User: The target is an ArsR/SmtB family transcription factor from Facklamia lactis.

Target sequence: MNYEKLSDTLKSIADPNRLQIIELLSCGGLKACEILEFFNFSQPTLSYHMKVLCSEDLVHKSKEGRWIFYTLNEDKIAEIDSHLHQIFTKDKDHCLCDPIIKQRKKEKSND

Starting nanobody, numbered sequentially along the chain: DVQLQASGGGSVQAGGSLRLSCVASQNVLSKYIVGWYRQVPGSQRERVALILGRMTRYAGSVEGRFTISRDNAKNSIYLQMNNLKPEDSAVYYCRAWSYDDYWGQGTQVTVSS

This is the structural model for those sequences.
């Protein structure tokens, strides 16, 4: 796990509007005008948020005719989810007290 | 073509409740932004509530009183309207849109004081 890279990615989503944009895109790709329906901010503000998300490869921007279309990078999202799950999961087998835990288990078995 | 059929309107006393329904002719609502709009004669249509996936948005005047929901298995969207006020009286329209834009025929809600 690259903690520096993960940290940069997490900083890009540490914003209430960007979290909501990601959740909105979880239904599938949306045009800029469709995303704007769910917010009170301007198109330049949306473009800023999307630039931040695109820079961390969380969102892909494409052109479909005259429309700008945004989709989630589902592989990147799954990677982040997996990394956060690992960080938040209690590590019973490799804790700082591992030598103490092995000693306690050995004493219980001999007793 | 998608056709939307709105129902559930009626007359109710202030403080009462109504549940609007909108049924789509095809099982496509999961691919669309869906919502409810309302219009008083002589005014523009006002956005009341939207839903896409888990995300919802409400007009400030109805937040906390109205709840939009969707049942994809029944091709339906709903608007639960609680604590109704006379200013909620309007024709309510359902809408489904993405590349295409579909509107229901409307259902009248009348709230008497």
């Amino acid at each position: 796990m690259n903690y520096e890279k993960l940290s940069d990615t997490l900083k890009s989503i540490a914003d209430p509007n960007r979290l909501q944009i990601i959740e909105l895109l979880s239904c599938g790709g949306l045009k800029a005008c469709e995303i704007l329906e769910f917010f009170n901010f301007s198109q330049p503000t949306l473009s800023y948020h999307m630039k931040v998300l695109c820079s961390e490869d969380l969102v892909h921007k494409s052109k479909e005719g005259r429309w700008i279309f945004y989709t989630l990078n589902e592989d990147k999202i799954a990677e982040i989810d997996s990394h956060l799950h690992q960080i938040f999961t209690k590590d019973k087998d490799h804790c700082l007290c591992d030598p103490i835990i092995k000693q306690r288990k050995k004493e219980k078995s001999n007793d | 073509d998608v056709q939307l059929q709105a129902s559930g309107g009626g007359s109710v006393q202030a403080g009462g409740s109504l549940r609007l329904s909108c049924v789509a002719s095809q099982n496509v609502l999961s691919k669309y932004i869906v919502g409810w709009y309302r219009q008083v004669p002589g005014s523009q249509r006002e956005r009341v509530a939207l839903i896409l996936g888990r995300m919802t948005r409400y007009a400030g005047s109805v937040e906390g009183r109205f709840t939009i929901s969707r049942d994809n298995a029944k091709n339906s969207i709903y608007l639960q309207m609680n604590n109704l006020k006379p200013e909620d009286s309007a024709v309510y329209y359902c809408r489904a849109w993405s590349y295409d834009d579909y509107w229901g025929q409307g259902t009248q809600v009348t709230v008497s004081s």

Model: All structures and effects here come from comparing computed predictions of the interface, not from measurements.

User: What happens with L50F and R57Y together in the binder's CDR2?

Model: L50 rests against target E37 and F38. Binder R57 lies against target F38 and F39 and hydrogen-bonds to N40 and the backbone of E37 and F39. The variant ranks worse, so the starting design stays. The model cannot place it with confidence. Two new rings may crowd this patch, but neither mutation can be blamed alone.

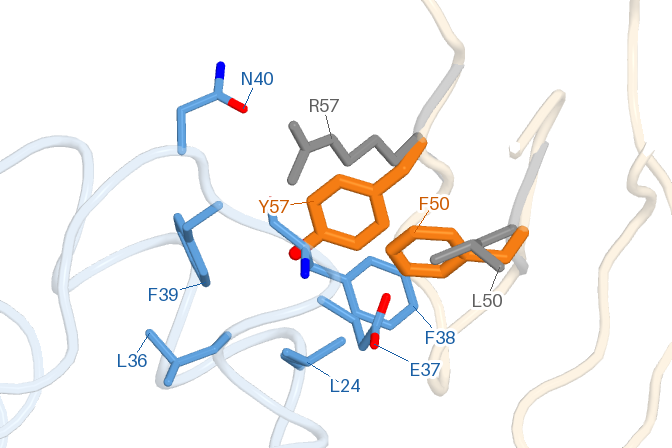
L50F and R57Y are overlaid on the earlier pose near target E37, F38, F39 and N40, with old side chains gray, new ones orange and target residues blue. These views use one predicted model apiece and draw its polar contacts as dashes; the text goes by what most predictions agree on, which may be fewer bonds.

User: What about M55V with R57A?

Model: Binder M55 touches Q20, E23 and L24 on a target helix, while R57 makes those hydrogen bonds around target E37 to N40. Predicted binding is improved, and this becomes the best design so far. V55 keeps target E23 and L24, and A57 touches only F38. Binder R47 trades its salt bridge with target E37 for a hydrogen bond to N40. Smaller side chains may let the surfaces settle together, though the credit belongs to the pair.

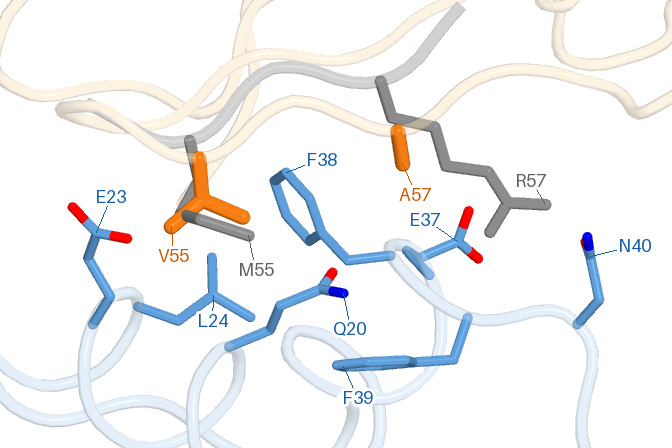
M55V and R57A are shown with target Q20, E23, L24 and E37 to N40.

User: And L50A on top of that?

Model: L50 contacts target E37 and F38. The mutation is predicted to be tolerated, with no clear gain, and is not kept. A50 retains only F38, but binder Y37 and R47 gain contacts with target E37, and binder W97 reaches target C33. These may make up for the lost bulk.

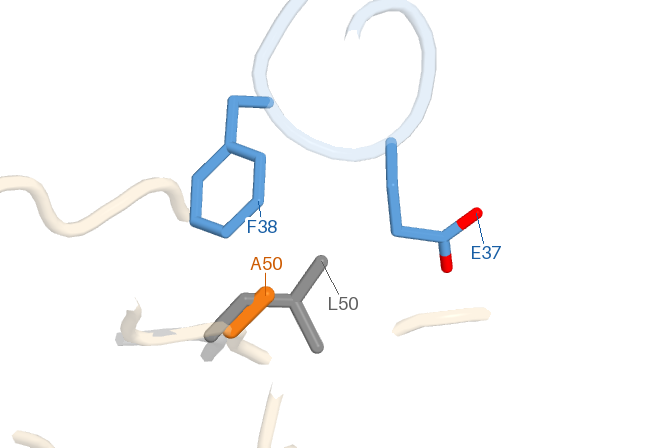
L50A is shown beside target E37 and F38.

User: What does I33E do in CDR1?

Model: I33 sits against target E34 and F38. By the model, this variant is far less likely to bind than the best design so far, and it is dropped. No reliable pose emerges. Glutamate probably removes hydrophobic contact with F38 while putting a negative charge beside the acidic E34.

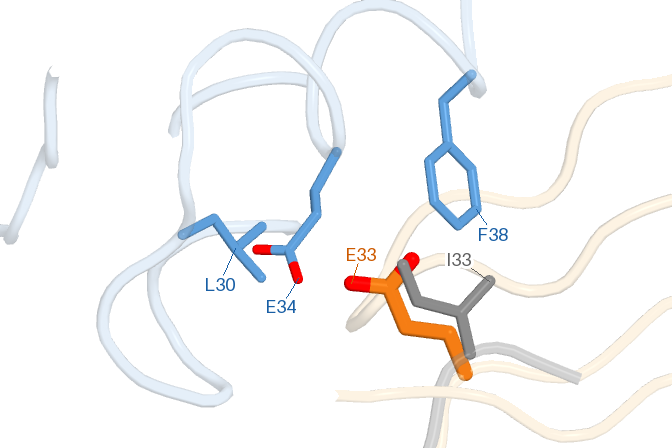
I33E is overlaid on the earlier pose near target L30, E34 and F38.

User: How about I33L?

Model: This replaces the same isoleucine against target E34 and F38. The variant is expected to be a weaker binder, so I33 stays. Its placement is also uncertain. Since leucine matches isoleucine in size and hydrophobicity, the position of the branch seems to matter.

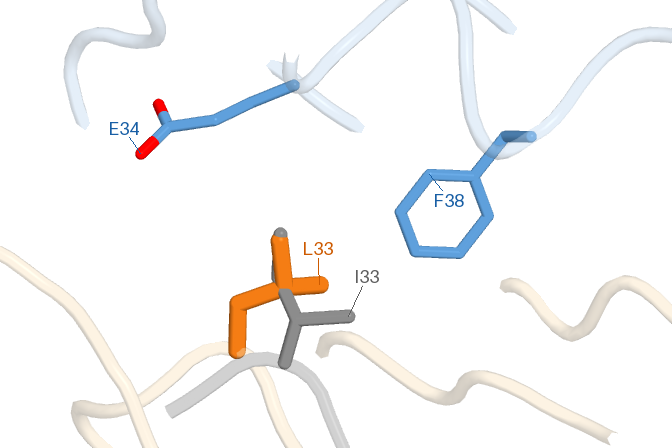
I33L is shown with target E34 and F38.

User: What if I51L and L52F are combined?

Model: In CDR2, I51 only grazes target F38, whereas L52 nestles among target L24, C27, L30 and F38. Predicted binding is essentially unchanged, and neither mutation is carried forward. L51 remains marginal, F52 keeps the leucine's partners and adds target G28, and binder I33 picks up target L30. This hydrophobic patch apparently has room for a ring.

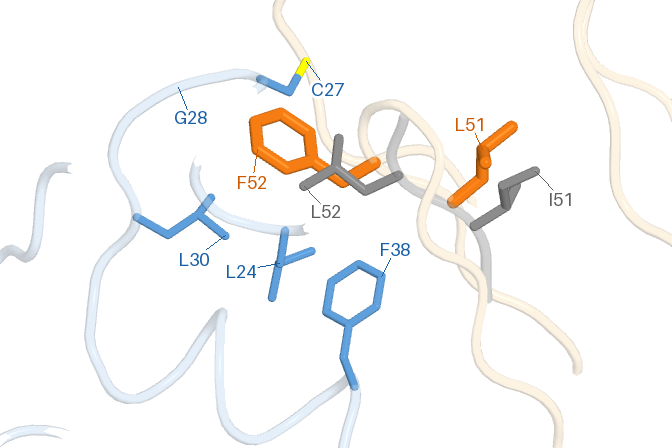
I51L and L52F are shown with target L24, C27, G28, L30 and F38.

User: How does R54V fare?

Model: R54, in CDR2, leans on target E23 and forms a salt bridge with it. The mutation is predicted to be damaging, so arginine stays. There is no dependable pose to inspect, but valine cannot pair with the glutamate's charge, which is a plausible cause.

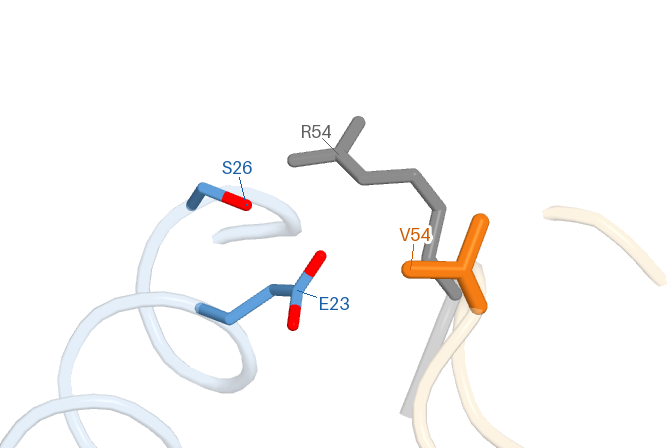
R54V is shown near target E23 and S26.

User: What does I51L do by itself?

Model: I51 has just its glancing contact with target F38. The variant ranks about level with the best design so far and is set aside. L51 is equally peripheral, which may explain the indifference. Binder R47 loses its hydrogen bond to target N40 at no evident cost.

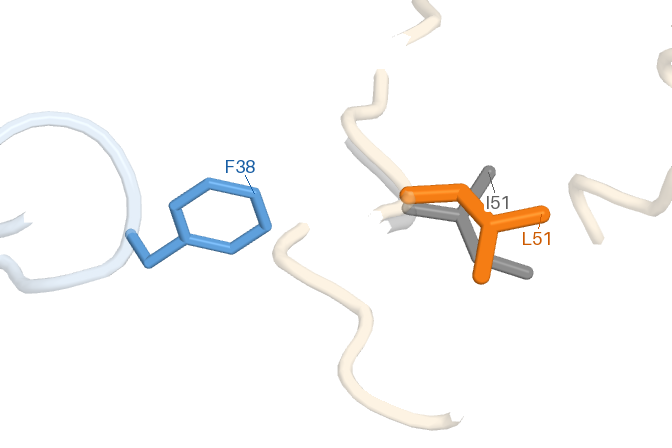
I51L is shown with target F38.

User: And G53E?

Model: G53, in CDR2, scarcely reaches target C27. Predicted binding is reduced, so glycine remains. E53 rests against C27, and binder Y37 gains a hydrogen bond to target E37, so the contacts do not explain the loss. Perhaps the loop needs glycine's flexibility, or the acidic target surface disfavors another negative charge.

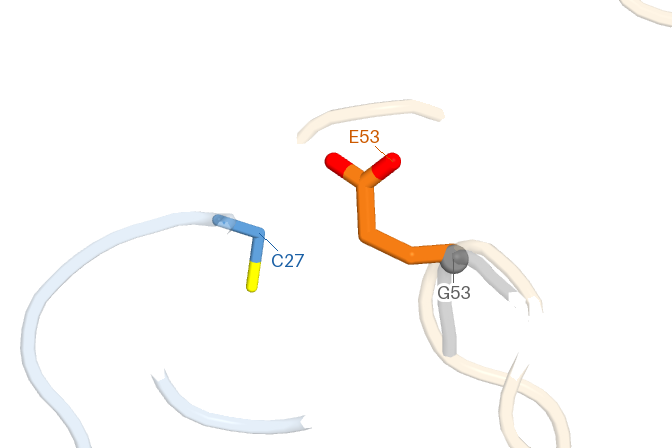
G53E is shown beside target C27.

User: What happens with W97F in CDR3?

Model: W97 lies against target E34 and E37. This mutation is predicted to be advantageous and joins the best design so far. F97 keeps both partners, binder Y37 hydrogen-bonds to target E37, and binder Y99 gains contact with target F69. The smaller ring may fit the target helix more comfortably. The Y37 bond is unlikely to be the whole reason, since it also appears with L50A and G53E.

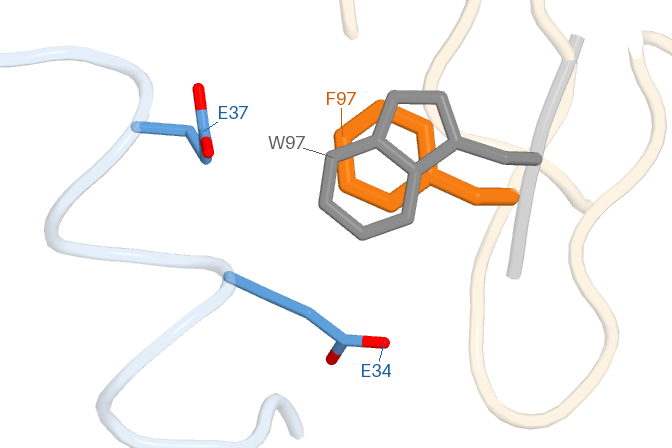
W97F is shown with target E34 and E37.

User: What about F97L from there?

Model: F97 covers target E34 and E37. The leucine variant ranks worse, and F97 is retained. L97 only brushes E37, although binder R95 gains a salt bridge to that residue and binder R47 bonds to the backbone of target F38. A flat ring probably covers the glutamates' carbon chains in a way that leucine and these polar contacts cannot replace.

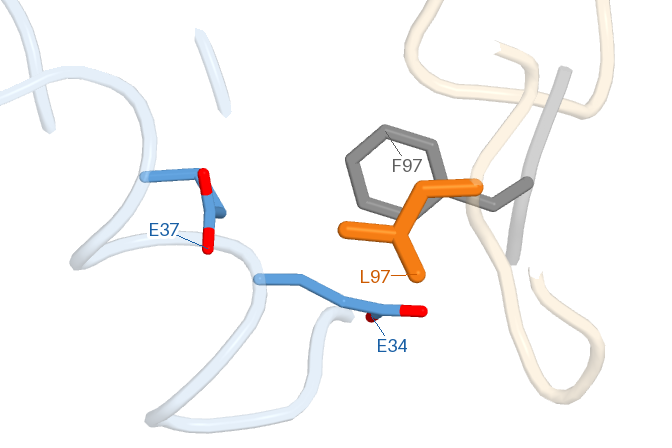
F97L is shown against target E34 and E37.

User: How does L52W compare?

Model: L52 occupies the patch formed by target L24, C27, L30 and F38. By the model, the variant is about as likely to bind as the best design so far, so leucine stays. W52 keeps all those contacts and adds a hydrogen bond to the backbone of L24. As with phenylalanine, the extra bulk fits, but leucine seems to supply enough hydrophobic cover already.

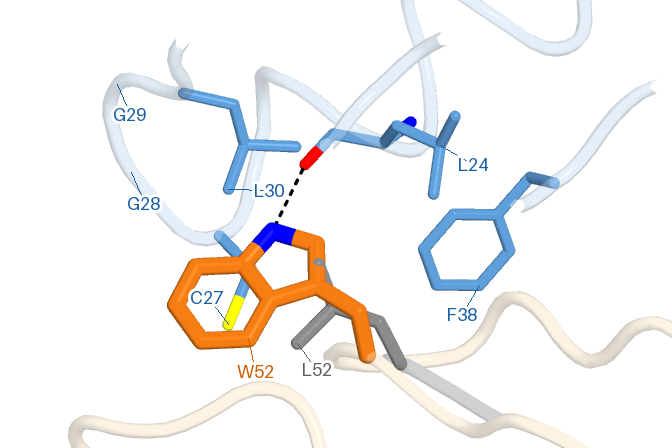
L52W is shown among target L24, C27 to L30 and F38.

User: What is the effect of I33V?

Model: I33 spans target E34 and F38. Predicted binding is reduced, and the mutation is discarded. V33 touches F38 but no longer E34, and binder Y99 loses target F69. Together with the glutamate and leucine results, this suggests that the site favors isoleucine's combination of reach, shape and hydrophobicity.

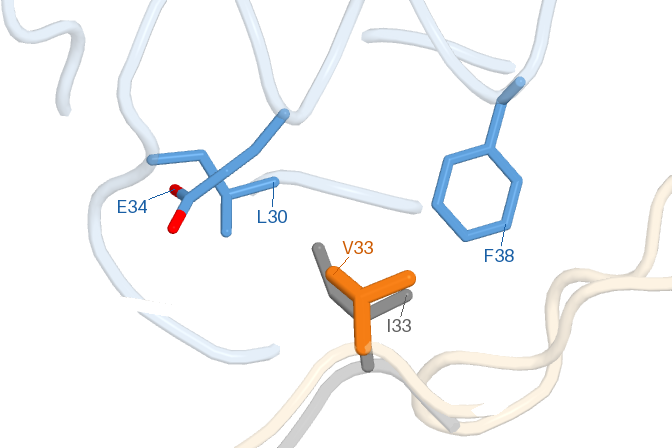
I33V is shown with target L30, E34 and F38.

User: And A57N?

Model: A57 rests on target F38. The variant is expected to be a weaker binder, so alanine is kept. N57 still touches F38 and adds a hydrogen bond to its backbone, so no lost contact accounts for the result. Partly burying a polar amide may cost more than the bond returns.

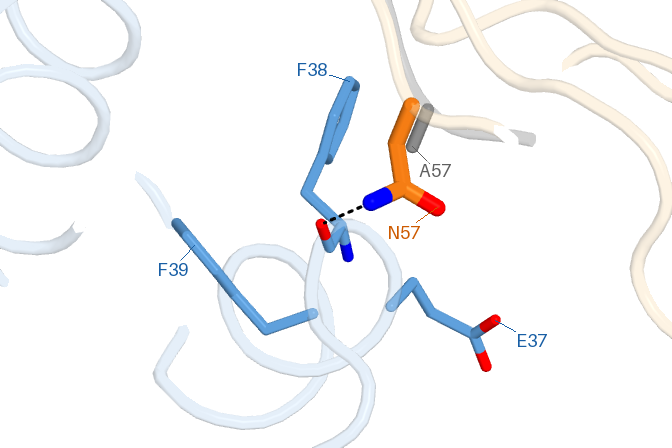
A57N is shown near target E37, F38 and F39.

User: What does Y99G do?

Model: Y99, in CDR3, lies against target K31 and F69. The variant ranks better and becomes the best design so far. The ring's contacts are gone, and the backbone of G99 hydrogen-bonds to target E34. Glycine probably lets the loop approach closely enough, or bend suitably, to offer its amide to the glutamate.

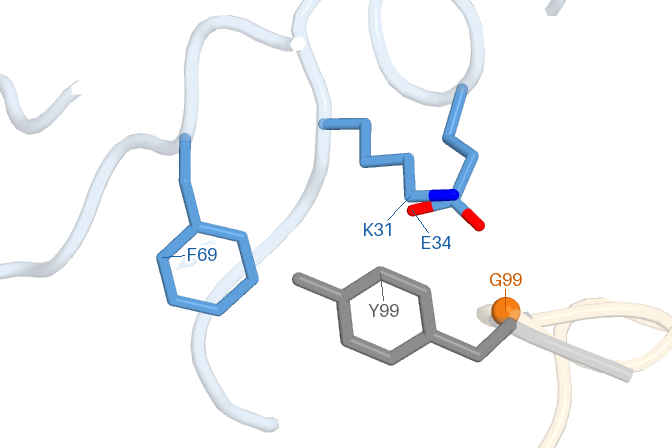
Y99G is shown with target K31, E34 and F69.

User: How about S98R?

Model: S98, also in CDR3, makes only faint contact with target L30 and E34. Predicted binding is improved, and the mutation is kept. R98 lies along target G28 and L30 and hydrogen-bonds to the backbone of C27, G28 and G29. Arginine's length and positive tip likely suit the carbonyl oxygens exposed where this target helix ends in a loop.

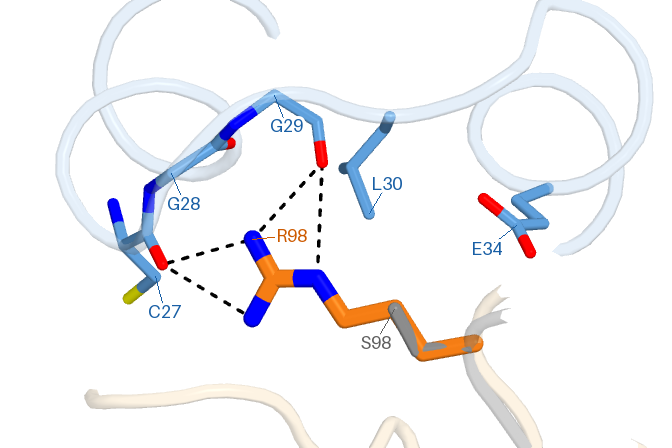
S98R is shown with target C27, G28, G29, L30 and E34.

User: Which design comes out best overall?

Model: The one carrying M55V, R57A, W97F, S98R and Y99G. It ranks far better than the starting nanobody, and its interface is predicted with confidence.

Its sequence is: DVQLQASGGGSVQAGGSLRLSCVASQNVLSKYIVGWYRQVPGSQRERVALILGRVTAYAGSVEGRFTISRDNAKNSIYLQMNNLKPEDSAVYYCRAFRGDDYWGQGTQVTVSS

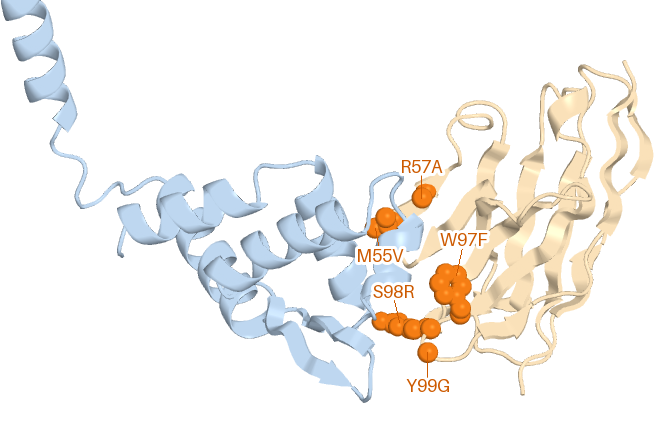
The whole final complex is shown with the target pale blue, the binder pale orange and the side chains that differ from the start as orange spheres.

User: So what does this target want from a binder?

Model: The predictions favor hydrophobic cover over target F38 and its neighbors L24, C27 and L30, supplied by binder I33, L50, L52, V55 and A57. Position 33 is strict, preferring isoleucine to every replacement tried. Position 50 tolerates alanine, 52 accepts aromatic rings, and the peripheral 51 accepts leucine. Small nonpolar residues at 55 and 57 are favored as a pair.

Around this core, the predictions favor partners for the target's glutamates and exposed backbone. Binder R54 pairs with target E23, and the binder's framework residues Y37 and R47 hydrogen-bond to target E37. In CDR3, the preferred residues are phenylalanine at 97 over target E34 and E37, arginine at 98 reaching the backbone of target C27 to G29, and glycine at 99 bonding to target E34.

The changes to avoid in the binder, by the model, are glutamate at 33 or 53, valine in place of R54, asparagine at 57, leucine at 97, and aromatic rings at 50 and 57 together. An added hydrogen bond does not by itself mean better predicted binding, as the variants at 52 and 57 show.